Nanobody mutants against a Neisseriaceae N-acetyltransferase domain-containing protein

A glutamine on one strand of the target stood out in the starting model, because all three CDR loops of the nanobody converged on it. The target was an N-acetyltransferase domain-containing protein from Neisseriaceae. Every structure and every effect on binding described here came from computation, not from an experiment.

Target sequence: MSLLTLLRPATVQDCKDIFKVHLHSVQYTCILSYNEHALKVWEGLLNTESYLPTISDPDKALWVAEYKGNIQGFFQIDCQEAQLDALYVHPLFHNLGLGTALLHQAETIAHKSGLSFLKLYASLNSVPFYLLNRYESLGSAVLQLDPSIKIKCELMRKHL

Starting nanobody: QVQLQESGGGLVQAGGSLRLTCALSERISSRYILGWFRQPPGKEREFVASLFLINGKTHYTDSVKGRFTISRDNAENTLYLQMNSLKTEDTAVYYCAARHRYRPDENDWFQYWGQGTQVTVSS

Folding the sequences together gives this model.
């Protein structure tokens, strides 16, 4: 891990920067696996205020990765559901180890919370990343974006 | 396991209003989509309205747009359907329903259903 990288819990002041990482990841990374119309609907589900409940919930965690002083990645976990709800790295900052560092931190938090496993719904483009990190596929799943539009994803799990 | 119970149905004159209530057994997370369906006499159950909890967006079938409003009271853990300008063709058993946004790749629309409440609109 680079000396220029810092992982820390998010604060409410981070929500705008988290939103930018999230939005750009949907726009520019997921297009490799999903059509443009579905991505536009998905983008419309994102908003800056959606992170506030996670930051304040004792059963959840939201952490950011700073690279050279700027937020370029984040994750959200829900320990009550044993679920990694989100993990994204800004598209321009891939291949710097940020994703793996974020994932390992999320697993550490989940383990310390007493969880014996962590599950997630991986976007199709992210499945190889989770396979390399020893997640196993439990089968195909879908995310409903609106009444008529759904996108395929992969339900995955790792024993901690 | 989410449990749902509708109330507020009854007999109403055409042009009138009625508000249906759906009590939820527990606070529902943003992972869920809530909805209302109806089954008119002798017909299949049909979609009426939905509410996406992640962002508050609503969707309506064309025949009820502008007349029906789906809403939620988070403090009371309650889903509503406000039905205005009622027509005789709105006569049906109304069901509230819930589903996860993420689910196995299956054909089912909604996973959890209430028992239904009868709405009858007379001329």
């Amino acid at each position: 891990m680079s000396l220029l990288t810092l992982l820390r819990p998010a604060t409410v002041q981070d929500c705008k920067d988290i939103f930018k990482v999230h939005l750009h990841s949907v726009q520019y990374t997921c297009i490799l696996s999903y059509n443009e119309h579905a991505l536009k609907v998905w983008e419309g589900l994102l908003n800056t205020e959606s992170y506030l409940p996670t930051i304040s919930d004792p059963d959840k965690a939201l952490w950011v990765a700073e690279y050279k002083g700027n937020i370029q990645g984040f994750f959200q976990i829900d320990c009550q559901e044993a679920q990694l709800d989100a993990l994204y790295v800004h598209p321009l900052f891939h291949n710097l180890g940020l994703g793996t560092a974020l994932l390992h931190q999320a697993e550490t938090i989940a383990h310390k919370s007493g969880l014996s496993f962590l599950k997630l719904y991986a976007s199709l483009n992210s499945v190889p990343f989770y396979l390399l990190n020893r997640y196993e596929s439990l089968g195909s799943a879908v995310l409903q974006l609106d009444p008529s539009i759904k996108i395929k994803c992969e339900l995955m799990r790792k024993h901690l | 396991q989410v449990q749902l119970q509708e109330s507020g149905g009854g007999l109403v004159q055409a042009g009138g209003s009625l508000r249906l209530t759906c009590a939820l057994s527990e606070r529902i997370s943003s992972r869920y989509i809530l909805g209302w369906f109806r089954q008119p006499p002798g017909k299949e159950r049909e979609f009426v309205a939905s509410l996406f909890l992640i962002n508050g967006k609503t969707h309506y079938t064309d025949s009820v747009k502008g007349r029906f409003t789906i809403s939620r009271d988070n403090a009371e853990n309650t889903l509503y359907l406000q039905m205005n300008s009622l027509k005789t063709e709105d006569t049906a058993v109304y069901y509230c329903a819930a589903r996860h946004r993420y689910r196995p790749d299956e054909n089912d629309w909604f996973q959890y259903w209430g028992q239904g409440t009868q709405v009858t609109v007379s001329s």

Numbering ran sequentially along each chain, not by an antibody scheme. The glutamine was target Q144, and the binder's CDR3 lay beside it, making backbone hydrogen bonds from R101 to target Q144 and from R103 to target V142. Binder F52 covered target Q144 through P147, while binder R31 paired with target D78 and D85. Each mutant was built on and compared with the best design so far, called the reference, which at first was the starting nanobody. All mutations were in the binder.

1. In our computational screen, R103K+D105T was predicted to weaken binding. Both CDR3 residues had rested against target V142, with R103 also close to the like charge of target K150. Lysine kept that positive charge while threonine removed a nearby negative one, which may have worsened the repulsion. The mutant could not be placed reliably on the target, so its contacts were unknown, and it was dropped.

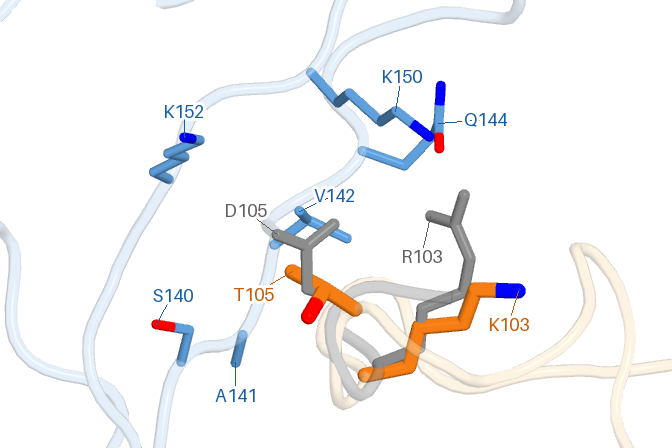
R103K+D105T near target V142, Q144 and K150, with old side chains in gray, new ones in orange and target residues in blue. Only one of the repeated predictions is pictured each time, with dashes for its possible hydrogen bonds; the text goes by what most predictions agree on, which may be fewer bonds.

2. With F52L+N55L in place, the nanobody was predicted to bind far worse. In CDR2, the F52 ring had spanned target Q144, L145, D146 and P147, and N55 had leaned on L45 in a target helix. No dependable complex emerged for the mutant. Leucine may have lacked the broad, flat face needed at position 52, although either mutation could have caused the loss. The reference stayed.

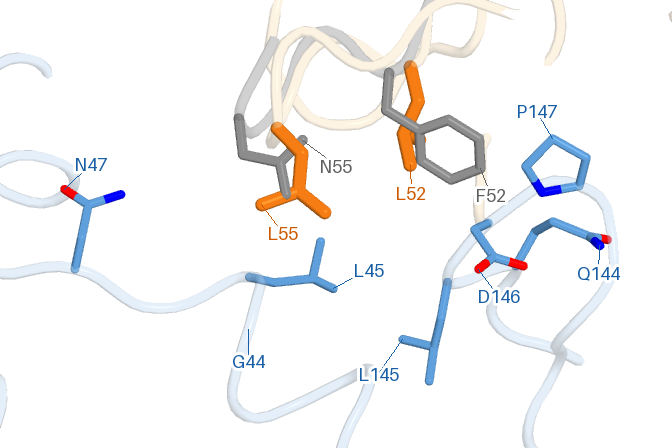
F52L+N55L with target G44, L45 and Q144 through P147.

3. Modelled engagement of the target by the K57L+D105N mutant waned. Binder K57 in CDR2 had only grazed target G44, whereas D105 had sat against target V142. Both mutations removed a charge, but the mutant's position was too uncertain to show which mattered. Neither was kept.

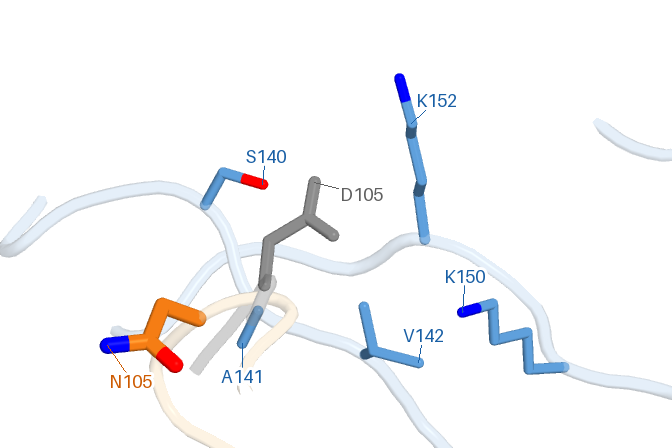
D105N beside target V142, K150 and K152.

4. R31S+Y102N was expected to weaken binding. R31 in CDR1 had formed salt bridges with target D78 and D85, and Y102 in CDR3 had nestled against target Y121, L143 and C153. Serine offered neither arginine's reach nor its charge, and asparagine was a small, polar substitute for a ring on a largely nonpolar patch. Either loss could explain why no convincing binding mode was found. The pair was discarded.

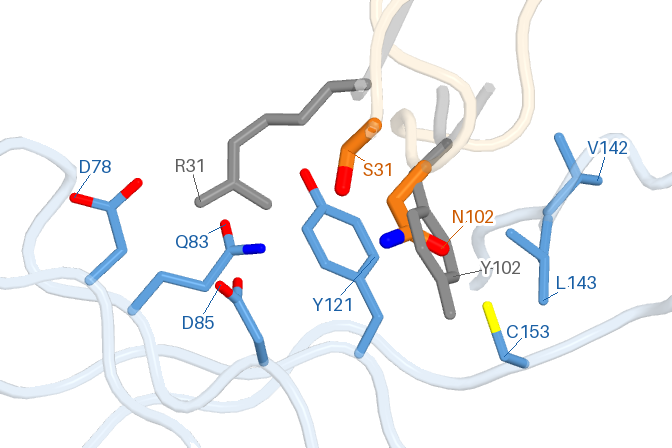
R31S+Y102N with target D78, D85, Y121, L143 and C153.

5. H100R+R103H was likely an improvement in predicted binding. In CDR3, H100 had made no lasting contact, whereas R100 reached target E81 and formed a salt bridge. H103 kept the backbone hydrogen bond and packing with target V142, without holding a full positive charge near target K150. The pair thus seemed to move a charge from a repulsive spot to an attractive one, though the contributions were not separated. This mutant became the reference.

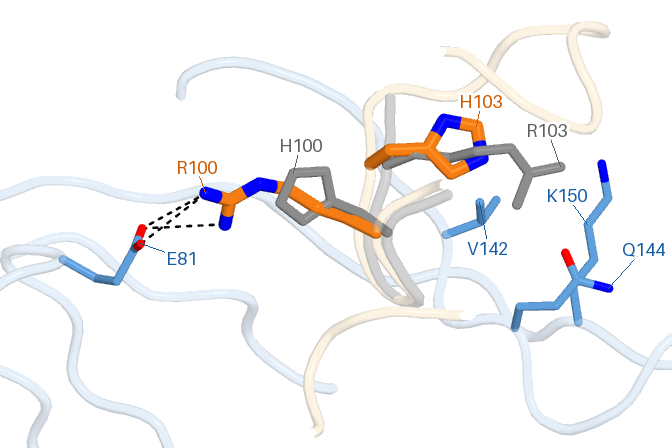
H100R+R103H with target E81, V142, Q144 and K150.

6. In the screen, R27D+I54V was predicted to strengthen binding. Position 27 in CDR1 had no stable contact before or after. In CDR2, I54 had brushed target L45, and the smaller V54 brushed target L45, N47 and S50, while binder N55 gained a hydrogen bond to the backbone of target G44. CDR2 may have settled differently against the helix, but an effect of the charge reversal could not be excluded. Both mutations were carried forward.

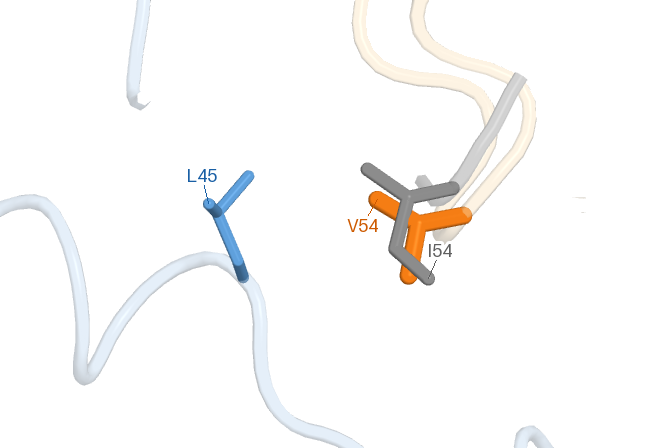
I54V next to target L45.

7. With H103M+P104F in place, the nanobody plausibly bound worse, according to the prediction. In the current reference, H103 packed against target V142 and also hydrogen-bonded to target Q144, whereas M103 retained only the backbone bond to V142. P104 had skimmed target V142, and F104 reached target G139 and L155. The new packing apparently did not make up for losing the histidine's contacts or the proline's rigidity. The reference stood.

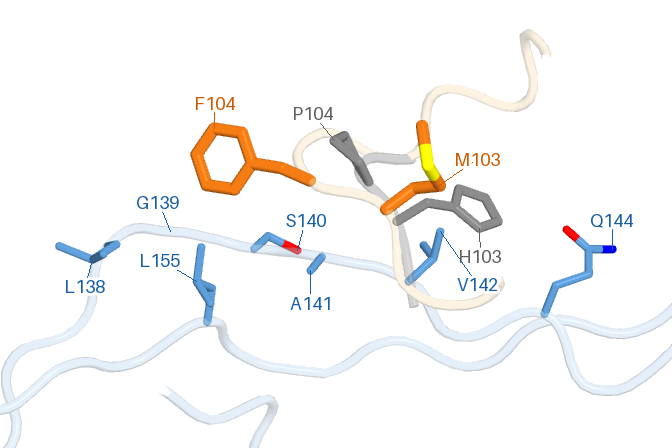
H103M+P104F among target G139, V142, Q144 and L155.

8. Computed engagement by the F52S+V54A mutant waned sharply. The F52 ring over target Q144 through P147 gave way to a small hydroxyl side chain, and alanine trimmed a residue that had only lightly met the target around L45. The mutant had no trustworthy placement. Loss of the ring seemed the likelier cause, in line with mutant 2, but was not tested alone. Neither mutation was kept.

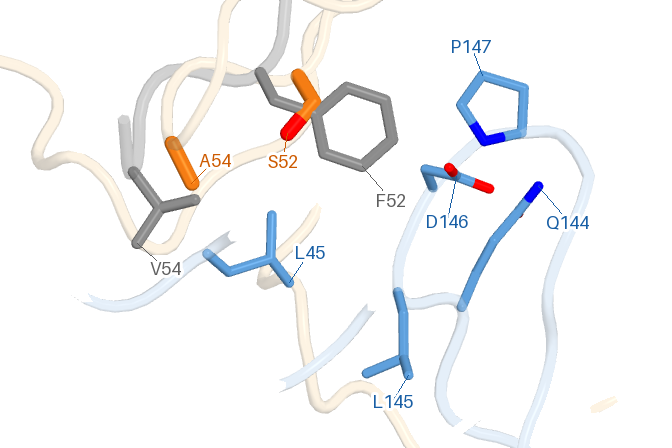
F52S+V54A with target L45 and Q144 through P147.

9. I33L+V54A was expected to weaken binding greatly. I33 in CDR1 had pressed against target Q144, and V54 had been at the fringe near target L45. No reliable complex was obtained. Leucine's different branching may have fitted poorly beside the glutamine, but V54A also appeared in mutant 8 and could have cost more than its light contacts suggested. The reference was unchanged.

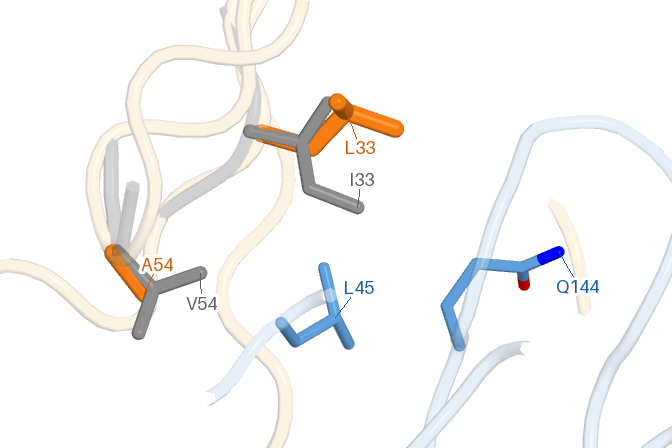
I33L+V54A laid onto the reference pose, with target L45 and Q144.

10. S50P+H59D was likely a major setback for predicted binding. Both CDR2 residues had faced target P147, binder S50 marginally and H59 more closely. Proline could have distorted the binder's backbone, and aspartate replaced a ring with a charge beside a nonpolar side chain. These remained inferences, since the mutant found no well-defined position on the target. It was set aside.

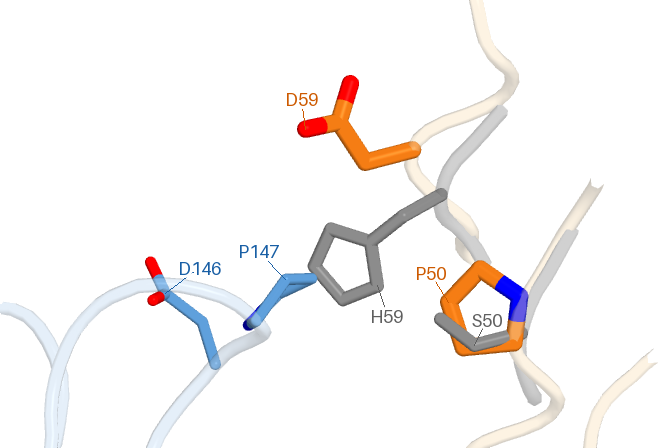
S50P+H59D overlaid on the reference pose, near target D146 and P147.

11. The screen predicted weaker binding for F52W+R101N. W52 kept target Q144 and L145 and reached target L45, but gave up D146 and P147. Binder N55 also lost its hydrogen bond to target G44. N101 preserved the backbone bond to target Q144, which needed no particular side chain, and packed against target L143. The shifted footprint of the bulkier ring was therefore a plausible cause. The pair was not adopted.

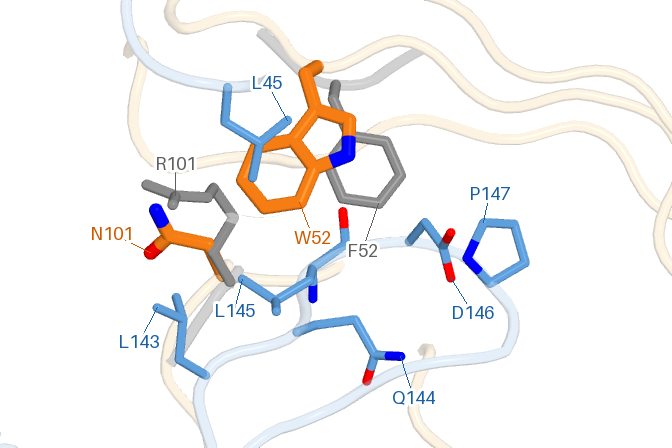
F52W+R101N with target L45 and L143 through P147.

12. With N55L+R100S in place, the nanobody was modelled to bind far worse. N55 had touched target L45 and hydrogen-bonded to the backbone of target G44, and R100 had paired with target E81. The mutant's pose was unresolved. Serine could not supply that salt bridge, but N55L had also been part of the large loss in mutant 2, so both mutations were suspect. Both were dropped.

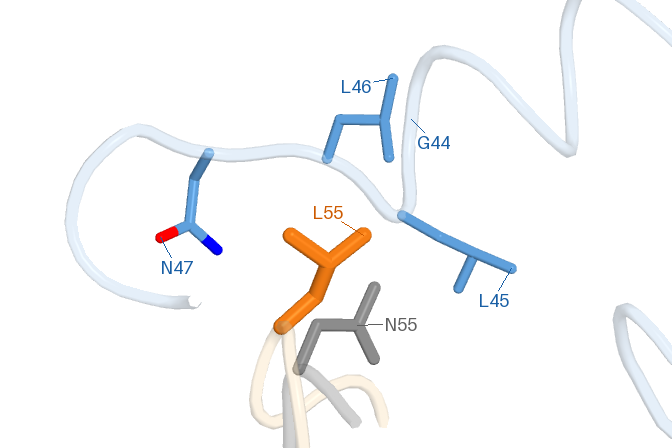
N55L beside target G44, L45, L46 and N47.

13. Predicted engagement by the R100Y+Y102W mutant waned. Y100 traded the salt bridge with target E81 for a hydrogen bond to target Q83 and packing against target Y121. W102 stayed on target Y121 and L143 but lost C153. Elsewhere, binder D108 gained a salt bridge with target K150, and binder W109 came away from target P147. The larger rings may have rearranged CDR3 at a net cost, and the reference was retained.

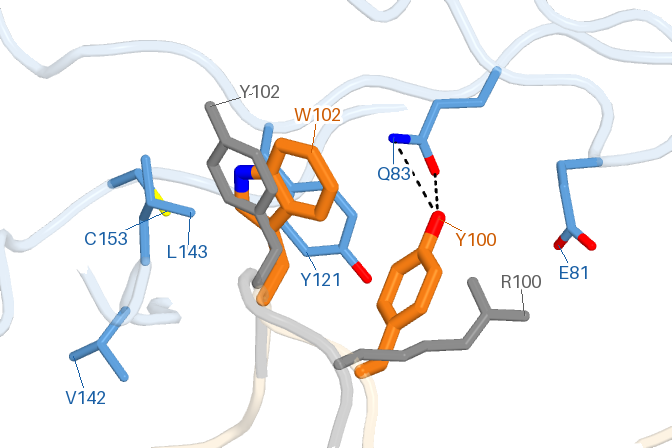
R100Y+Y102W with target E81, Q83, Y121, L143 and C153.

14. S50N+Y102F was expected to weaken binding. Binder N50 grazed target P147 as the serine had, and F102 met target Y121, L143 and C153 as the tyrosine had. The contacts did not explain the result. Neither mutation was carried forward.

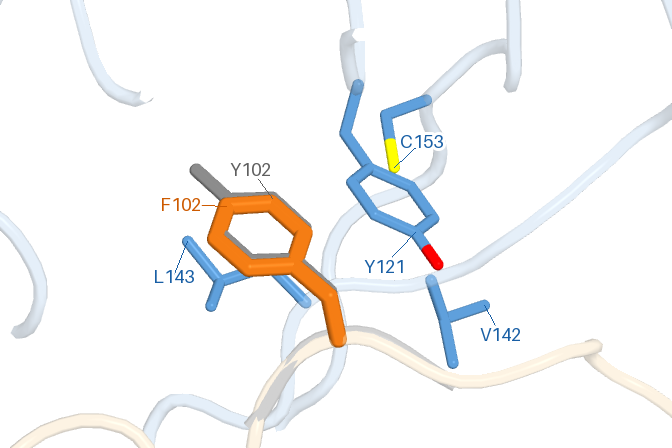
Y102F against target Y121, L143 and C153.

15. P104N+D105N was likely a setback for computed binding. In this reference, D105 lay against target V142 and formed a salt bridge with target K150, whereas the neutral N105 only skimmed both. Position 104 shifted its faint contact from target V142 to A141. Loss of the charge pair was a reasonable explanation, although removing the proline could also have loosened CDR3. The reference held.

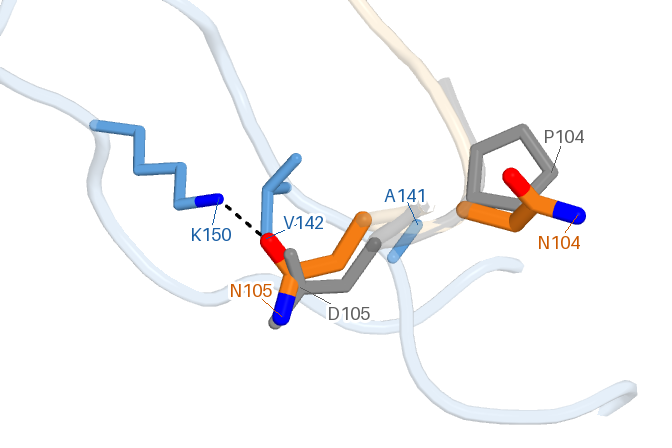
P104N+D105N near target A141, V142 and K150.

16. In our screen, N55H+R99Q was predicted to strengthen binding greatly. H55 stayed against target L45, without the asparagine's hydrogen bond to target G44. R99 in CDR3 had contacted target Q144 at the start but had no steady partner in this reference, and neither did Q99. Binder K57 now packed against target L45, and binder D105 against target K150. The loops may have seated more closely, but these modest changes did not fully account for the gain or assign it to either mutation. This mutant became the reference.

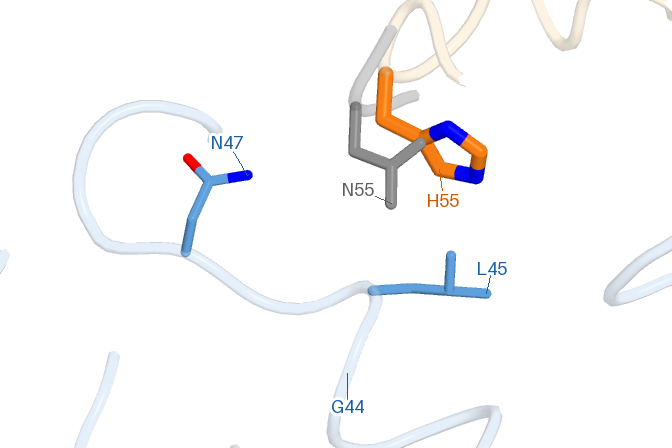
N55H beside target G44, L45 and N47.

17. With R31Y+Y102T in place, the nanobody was predicted to bind far worse. R31 had bridged to target D78 and D85 and rested on target E81, while Y102 had covered target Y121, L143 and C153. No credible arrangement was found for the mutant. As in mutant 4, the acidic cluster lost a positive partner and the nonpolar patch lost a ring, and either might have been decisive. The pair was rejected.

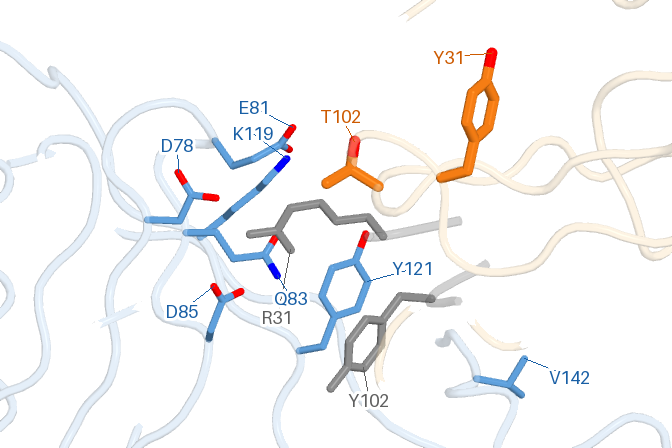
R31Y+Y102T laid onto the reference pose, with target D78, E81, D85 and Y121.

18. Modelled engagement by the F52Y+R101K mutant fell steeply. K101 kept the arginine's packing with target L143 and its backbone bond to target Q144. Y52, however, met target L45 and L145 and left Q144, D146 and P147. The added hydroxyl may have pushed the ring off that surface, and a new hydrogen bond from binder H55 to the backbone of target L45 evidently did not compensate. The reference stayed.

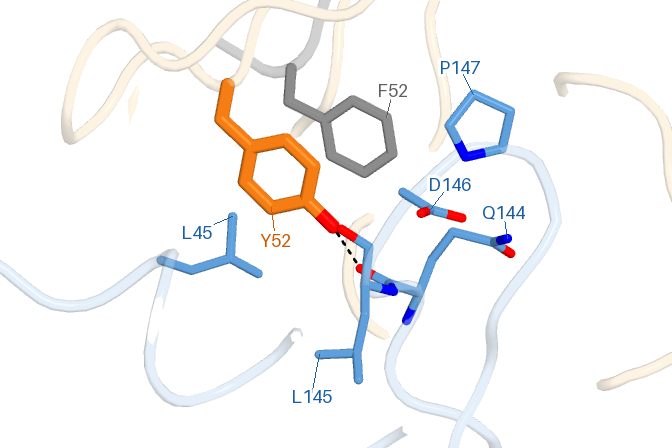
F52Y with target L45 and Q144 through P147.

The best design was mutant 16, which carried R27D+I54V+N55H+R99Q+H100R+R103H. Its interface was modelled with confidence, and it was predicted to bind far better than the starting nanobody.

Final nanobody: QVQLQESGGGLVQAGGSLRLTCALSEDISSRYILGWFRQPPGKEREFVASLFLVHGKTHYTDSVKGRFTISRDNAENTLYLQMNSLKTEDTAVYYCAAQRRYHPDENDWFQYWGQGTQVTVSS

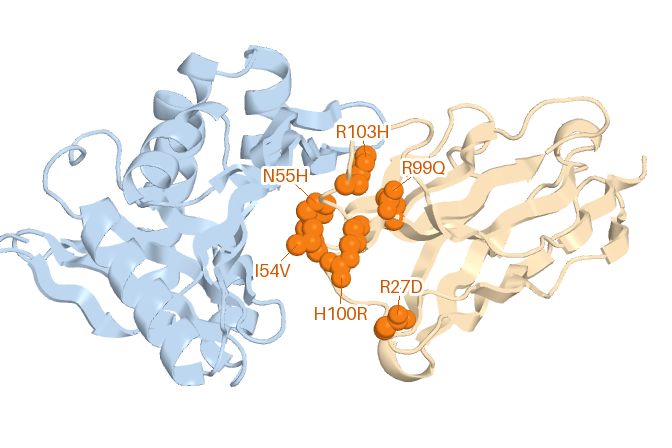
The whole final complex, with the target in pale blue, the binder in pale orange and side chains that differ from the start as orange spheres.

The predictions favored a binder that paired its CDR3 backbone, at positions 101 and 103, with target Q144 and V142, and that matched the surrounding charges. That meant arginine at binder position 31 for target D78 and D85, arginine at 100 for target E81, and aspartate at 105 for target K150. Histidine suited position 103, where it could hydrogen-bond to target Q144 without repelling K150. The favored packing came from phenylalanine at 52 across target Q144 through P147 and tyrosine at 102 on target Y121, L143 and C153. Support came from binder I33 on target Q144, binder H59 on target P147, and binder H55 and K57 on target L45.

Because mutations came in pairs, these single-position preferences remained inferences. The predictions disfavored every mutant that replaced binder F52 or Y102, even with another aromatic residue, and every one that removed the charge of R31, R100 or D105. They also argued against leucine at 55, alanine at 54 and replacing the proline at 104.